Designing a minibinder for an Aha1 domain protein

The target is an Aha1 domain protein from Microbacteriaceae.

Target sequence: MEHQMGTIARSGGQSTITHTRVIKTTPEDLWDAITNPERAARWLGALSVDLVKGGHYELVFDASDPDSRVEGIVLSCTPPRQLVATWSAPEESASRVSVTLSPCDDGTLLELVHAGLQPPASDTGHAAGWHIHLDQLMAGVERNQWQDLWGSFDQVHDAYVLRYTSLQDQ

Starting minibinder: MSELERAELRIFLEAVPEYRPILRRELDEARAEARRRGMSPLEANRLLHVTMMRVLRARRREIARRRREYLARR

The predicted pose of the binder on its target:
Amino acid sequence: MEHQMGTIARSGGQSTITHTRVIKTTPEDLWDAITNPERAARWLGALSVDLVKGGHYELVFDASDPDSRVEGIVLSCTPPRQLVATWSAPEESASRVSVTLSPCDDGTLLELVHAGLQPPASDTGHAAGWHIHLDQLMAGVERNQWQDLWGSFDQVHDAYVLRYTSLQDQ
Amino acid sequence: MSELERAELRIFLEAVPEYRPILRRELDEARAEARRRGMSPLEANRLLHVTMMRVLRARRREIARRRREYLARR
């Protein structure tokens, strides 16, 4: 758990979340798991994407709730290495997500960066959410298994709050 | 950190423990529902995810309400 925690950096009134994972598969397979709607639905949500620079995408986590819909524009797409897209969710300022895949000795190094997030209530929740989503991605890709990972969300979120939120850290 | 930013953090930190037992209860109920319906592991995980999102959205709206109240009193 803790060796896979992401980081939150705060600067200029904005937050940047970074998650880094080594996933035991190829960059091509991991790219497919992230960008193919049938696979993305298993670890993230219902994805509809025009996977080219300038393309639109939509990501729906809960079909019964329009407030669970995220949409955006693909800013950069270099298969199987990098995807950068805007992130527009209801009641949040627009932000940006990048995913970068690099081959390494033990598999593929995934770096997820979510930048431009504003105020603390948004950043620790997003950090914990990505933490669990990435655990799901790893479990699905490496073991073709699915687990009750969202049941641990309150514990994961508390860990990010404890590490990254302090009223005395001025 | 500005006074507004500190107040927003305080409001957030107060709401988190208030919603923890609510989240726990809702997730337990979702697990019981998944068992009753014989959901696959993937289906059950989706139900837990949606349940978590619903509770956290309610928390976010309460935080927003408290933020508006704070600003109205300044």
């Amino acid at each position: 758990m803790e060796h896979q925690m992401g980081t939150i950096a705060r600067s200029g009134g904005q937050s940047t979340i970074t998650h880094t994972r080594v996933i035991k598969t190829t960059p091509e397979d991991l790219w497919d798991a992230i960008t193919n709607p049938e696979r993305a639905a298993r670890w993230l949500g219902a994805l509809s994407v025009d996977l080219v620079k300038g393309g639109h995408y939509e990501l729906v986590f809960d079909a019964s709730d329009p407030d669970s819909r995220v949409e955006g524009i693909v800013l950069s797409c270099t298969p199987p290495r990098q995807l950068v897209a805007t992130w527009s969710a209801p009641e949040e300022s627009a932000s940006r997500v990048s995913v970068t895949l690099s081959p390494c000795d033990d598999g593929t190094l995934l770096e997820l960066v979510h930048a431009g997030l504003q105020p603390p209530a948004s950043d620790t929740g997003h950090a914990a959410g990505w933490h669990i989503h990435l655990d799901q991605l790893m479990a699905g890709v490496e073991r073709n298994q699915w687990q009750d990972l969202w049941g641990s969300f309150d514990q994961v979120h508390d860990a990010y709050v404890l590490r990254y939120t302090s009223l005395q850290d001025q | 950190m500005s006074e507004l930013e500190r107040a927003e953090l305080r409001i957030f930190l107060e709401a988190v423990p208030e919603y923890r037992p609510i989240l726990r209860r809702e997730l337990d109920e979702a697990r019981a529902e998944a068992r009753r319906r014989g959901m696959s592991p993937l289906e059950a995980n989706r139900l837990l995810h949606v349940t978590m999102m619903r509770v956290l959205r309610a928390r976010r709206r309460e935080i927003a309400r408290r933020r508006r109240e704070y600003l109205a009193r300044r």

All structures and binding effects here are computed rather than observed.

Phe12→Met/Asn45→Glu/Arg61→Glu is worth a look, because it is predicted to impair binding severely. In the starting binder, Phe12 rests on target Ala121 and Val161, Asn45 hydrogen-bonds to Gln136, and Arg61 forms salt bridges with Asp67 and Glu91. The variant has no reliable bound structure. Putting glutamate beside those acids probably causes repulsion, though any of the substitutions could contribute.

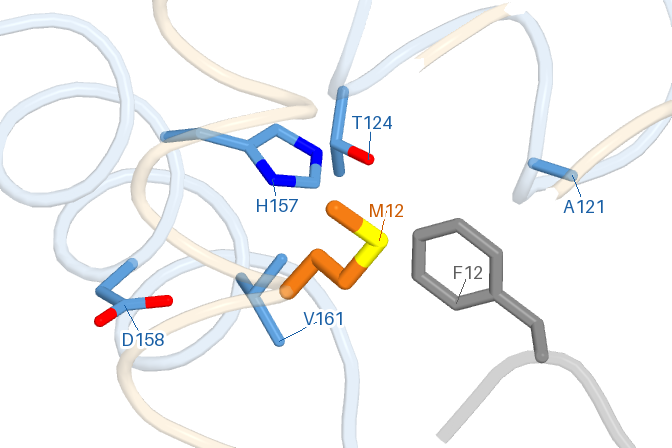
Phe12→Met overlaid on the starting pose near target Ala121 and Val161, with the old side chain gray, the new one orange and target residues blue. Here and below, any dashes link polar atoms that lie close in one sampled model; the description keeps to bonds found in a majority of the models.

The predicted interface for Arg20→Glu/Leu42→Arg/Leu48→Tyr is much worse than that of the current lead, still the starting design. No convincing pose emerges. Binder Arg20 pairs with target Asp158, Leu42 lies against target Arg42 and Trp146, and Leu48 against Asp148 and Trp150. Two substitutions bring like charges together and the third adds bulk, all plausible causes.

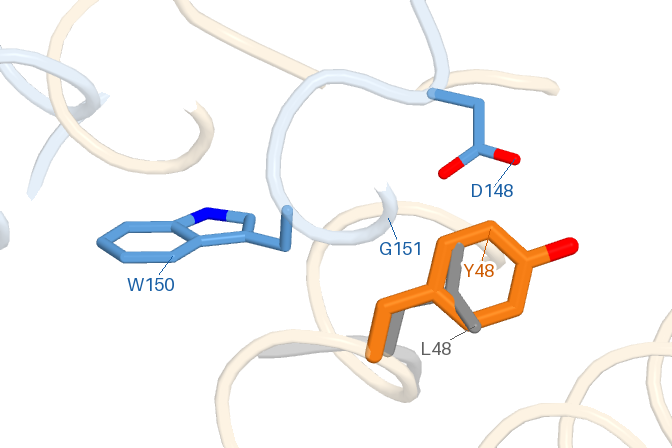
Leu48→Tyr overlaid on the starting pose beside target Asp148 and Trp150.

Swap in Pro41→Tyr/His49→Tyr and the binder is expected to end up far weaker. On the binder's second helix, Pro41 touches target Trp146, while His49 nestles against Phe61 and Trp150. The larger rings may not fit, but without a dependable pose neither can be singled out.

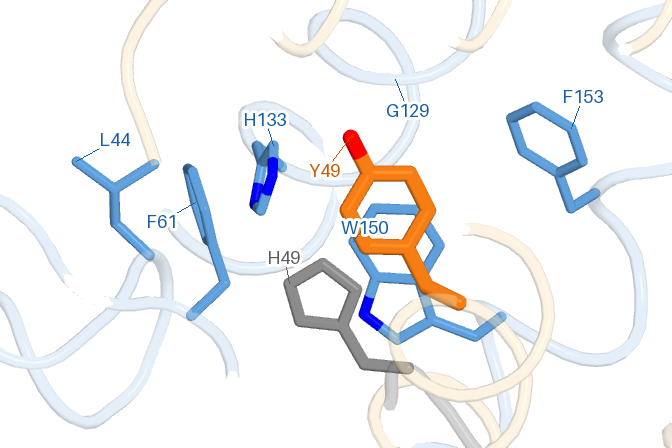
His49→Tyr overlaid on the starting pose near target Phe61 and Trp150.

Against the target, Leu9→Met/Val16→Ala/Leu42→Asp makes for an essentially unchanged binder in the prediction, so the lead stays. Binder Met9 keeps target Pro120 and trades Leu167 for Arg10, Tyr164 and Gln168. Position 16 remains marginal, and Asp42 only grazes the target's Arg42 and Trp146. Gains and losses may cancel.

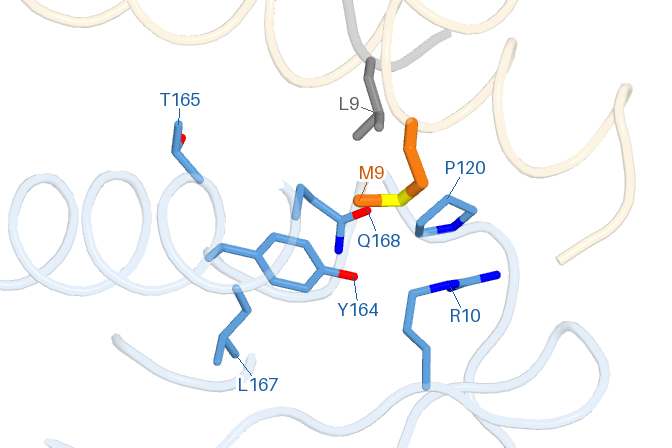
Leu9→Met among target Arg10, Pro120, Tyr164, Leu167 and Gln168.

As long as Arg31→Gln is included, the binder is predicted to outbind the current lead, and this variant takes over. The first-helix arginine had a salt bridge with target Asp148, whereas glutamine only brushes Asp148 and Gly151. Meanwhile, binder Arg24 gains a hydrogen bond to the Gly151 backbone, and Met53 loses contact with target Ser68. The shorter side chain may let the helix settle more favorably.

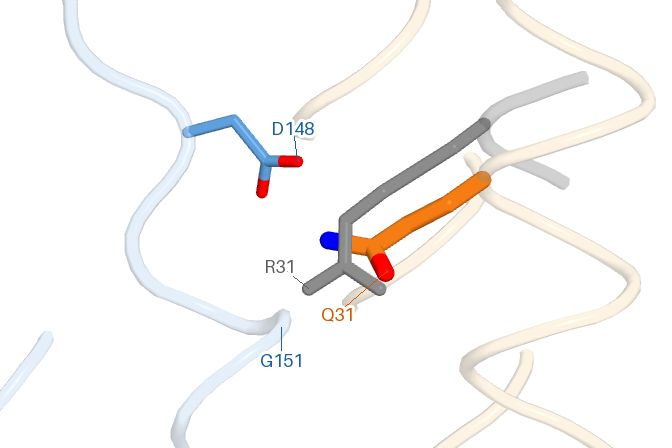
Arg31→Gln beside target Asp148 and Gly151.

After Arg6→Tyr, the binder shows a large loss in predicted affinity relative to the current lead, and no trustworthy pose. Binder Arg6 hardly reaches target Leu167, so its contacts do not explain the result.

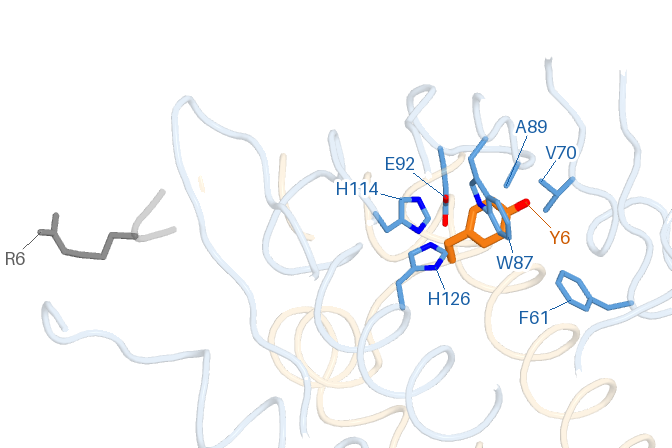
Arg6→Tyr overlaid on the lead's pose, with target Phe61, Trp87 and His126 among the residues drawn.

Arg54→Lys/Arg61→Lys is worth a look, because it impairs modelled binding. Binder Lys54 preserves the salt bridge to target Asp62, but Lys61 scarcely reaches Asp67 and Glu91, both of which arginine engaged. Binder Phe12 also leaves target Pro120 and Ala121. Arginine's longer reach and broad charged tip may matter at 61, although the paired substitution leaves that unproven.

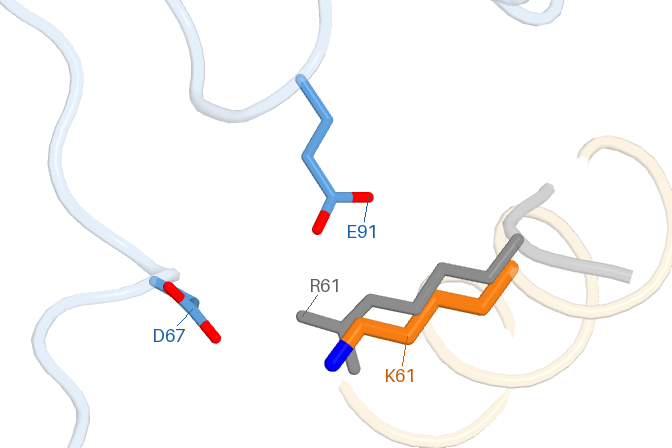
Arg61→Lys near target Asp67 and Glu91.

With Arg60→Ala, the computed interface is far poorer than the current lead's. Binder Arg60 lies along target Glu92 and forms a salt bridge with it, while alanine makes no lasting contact. Binder Phe12 again loses target Pro120 and Ala121, suggesting that this arginine helps position more than its own helix.

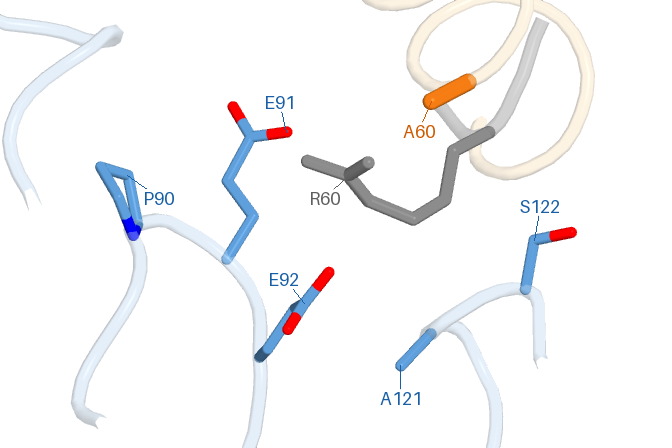
Arg60→Ala near target Glu91, Glu92 and Ala121.

Swap in Arg24→Tyr and the prediction is a much weaker binder, with no settled pose. Binder Arg24 both hydrogen-bonds to the backbone of target Gly151 and pairs with Asp154. A rigid, neutral ring is unlikely to do both jobs.

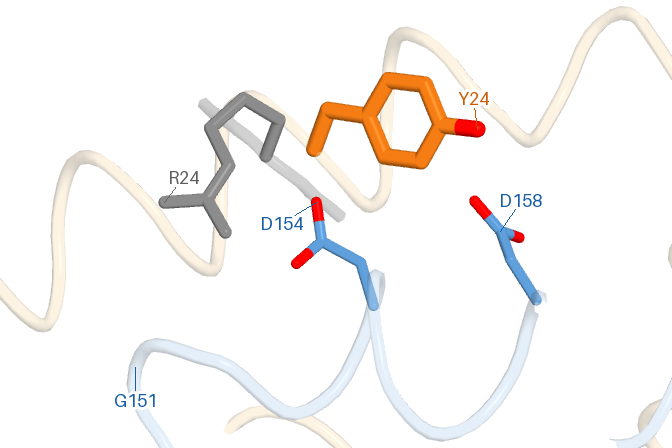
Arg24→Tyr overlaid on the lead's pose near target Gly151 and Asp154.

Arg10→His/Met53→Phe makes for a far worse binder in the model. Binder position 10 loses its faint touch on target Leu167. Met53 lay against target Phe61, but the new ring meets Asp67 and Ser68 instead, and binder Phe12 slips off Pro120 and Ala121. A ring may be awkward in this partly polar spot, though His10 could share the blame.

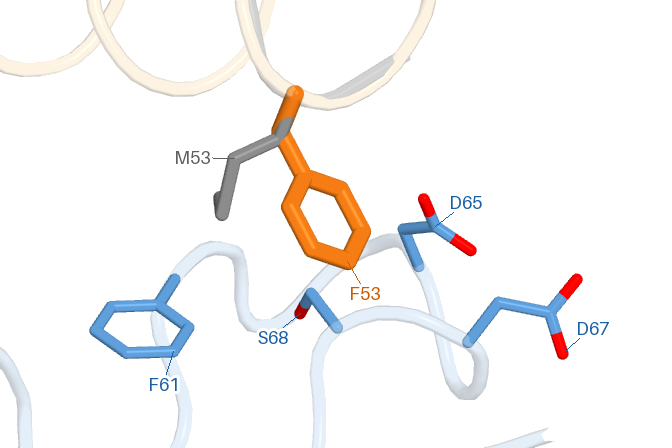
Met53→Phe among target Phe61, Asp65, Asp67 and Ser68.

With Glu8→Ile/Arg10→Tyr/Arg24→Ala included, the binder is expected to underperform the current lead by a wide margin, and its placement is uncertain. Binder Glu8 only skims target Pro119 and Pro120, as Arg10 does Leu167. Losing Arg24's bonds to Gly151 and Asp154 is the likeliest cause, in keeping with the tyrosine result at that position.

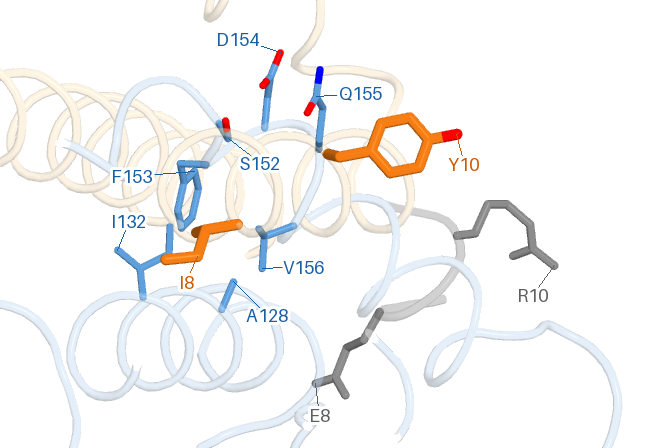
Glu8→Ile/Arg10→Tyr overlaid on the lead's pose, with target Ile132, Phe153 and Asp154 among the residues drawn.

After Leu48→Val/Leu56→Met, the binder shows a predicted gain in affinity, and both substitutions join the lead. The smaller Val48 retains target Asp148 and Trp150, while Met56 keeps Phe153 and reaches His157 as well. Binder Arg24 also settles against target Asp154. Methionine's flexible reach may improve the fit, but the credit belongs to the pair.

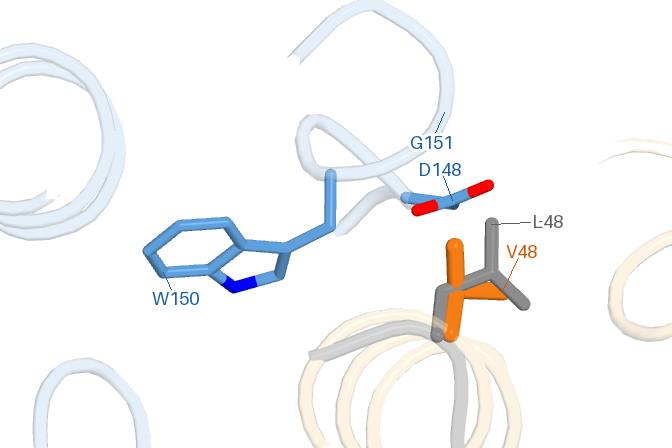
Leu48→Val beside target Asp148 and Trp150.

Met1→Asn/Arg57→Tyr is worth a look, because it sharply impairs predicted binding. No credible complex results. Binder Met1 has no stable target contact, whereas Arg57 pairs with target Asp65 and leans on Asp67. Removing a positive charge from this acidic loop is the more probable cause.

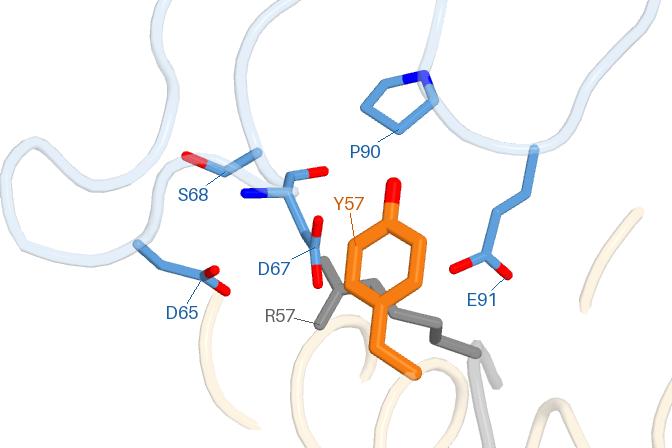
Arg57→Tyr overlaid on the lead's pose near target Asp65 and Asp67.

The predicted interface for Pro41→Ile is about equal to that of the current lead, which is kept. Binder Ile41 extends proline's contact with target Trp146 to Gln147 and Asp148, to no evident benefit. Proline itself therefore seems dispensable.

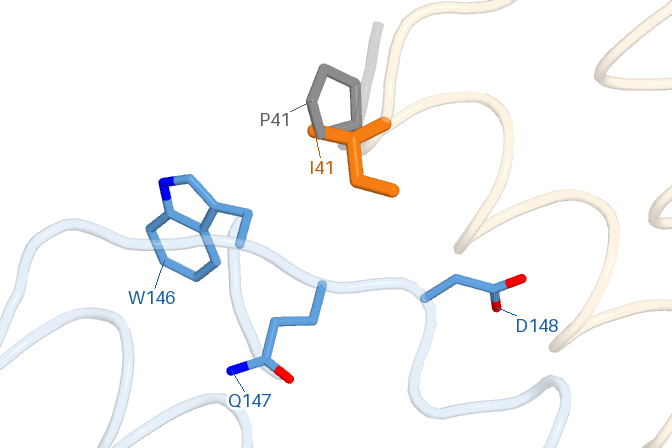
Pro41→Ile beside target Trp146, Gln147 and Asp148.

Swap in Tyr19→Phe/Met53→Gln/Tyr70→Trp and the binder ends up stronger in the prediction, so all three are carried forward. Binder positions 19 and 70 make no sustained target contact before or after. Gln53 keeps target Phe61 and adds a hydrogen bond to Ser68, while binder Val50 gains Phe61 and Ile63 gains Ala121. A slender chain with a polar tip appears to suit this mixed site, though the aromatic substitutions could help indirectly.

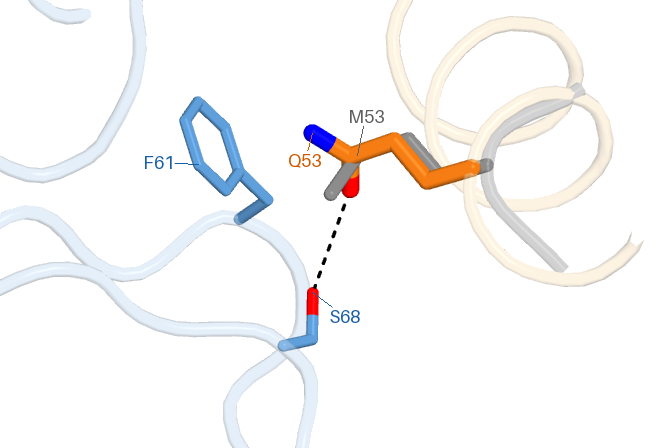
Met53→Gln beside target Phe61 and Ser68.

Against the target, Leu9→Asn makes for about the same predicted binding, and it is not adopted. Binder position 9 exchanges a nonpolar contact with target Leu167 for hydrogen bonds to Tyr164 and Gln168. Together with the earlier methionine variant, this suggests a tolerant position.

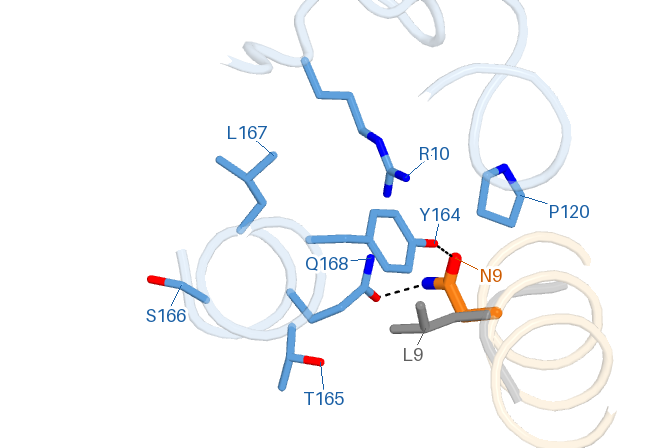
Leu9→Asn near target Tyr164, Leu167 and Gln168.

The best design carries Tyr19→Phe/Arg31→Gln/Leu48→Val/Met53→Gln/Leu56→Met/Tyr70→Trp. It is predicted to bind far better than the starting design, with a confidently modelled interface.

Final minibinder: MSELERAELRIFLEAVPEFRPILRRELDEAQAEARRRGMSPLEANRLVHVTMQRVMRARRREIARRRREWLARR

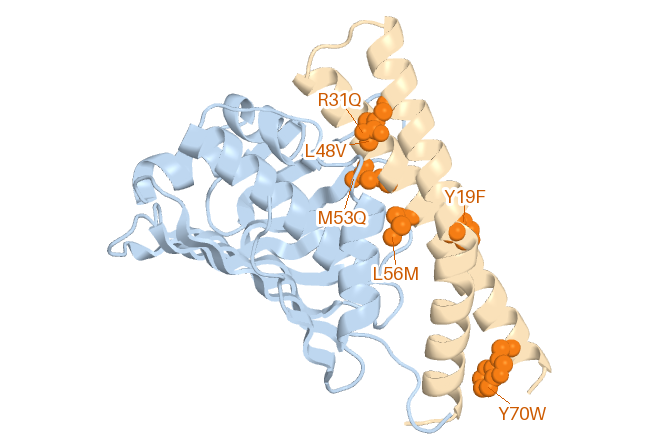
The final complex, with the target pale blue, the binder pale orange and side chains that differ from the start as orange spheres.

The predictions favor arginines facing the target's acidic patches. The clearest cases are binder Arg24 at target Asp154 and Gly151, and binder Arg60 at Glu92. Combined substitutions also support binder Arg20 at Asp158, Arg57 at Asp65, and Arg61 at Asp67 and Glu91. Position 31 is an exception, favoring glutamine, which hydrogen-bonds to target Asp148 in the final model.

Around the target's aromatic Phe61, Trp150 and Phe153, the favored designs use compact or flexible side chains: binder Val48, His49, Val50, Met52 and Met56. Binder amides supply hydrogen bonds, Gln53 to target Ser68 and Asn45 to Gln136 and Trp150. On the first helix, binder Phe12 and Leu13 provide nonpolar cover from target Pro120 and Ala121 to Thr165 and Leu167, while positions 9 and 41 allow some variety.

The predictions argue against removing the key arginines, placing like charges together, or introducing tyrosine at binder positions 6 and 24. New rings at 48, 49, 53 and 57 also look risky, though each was tried only alongside other substitutions.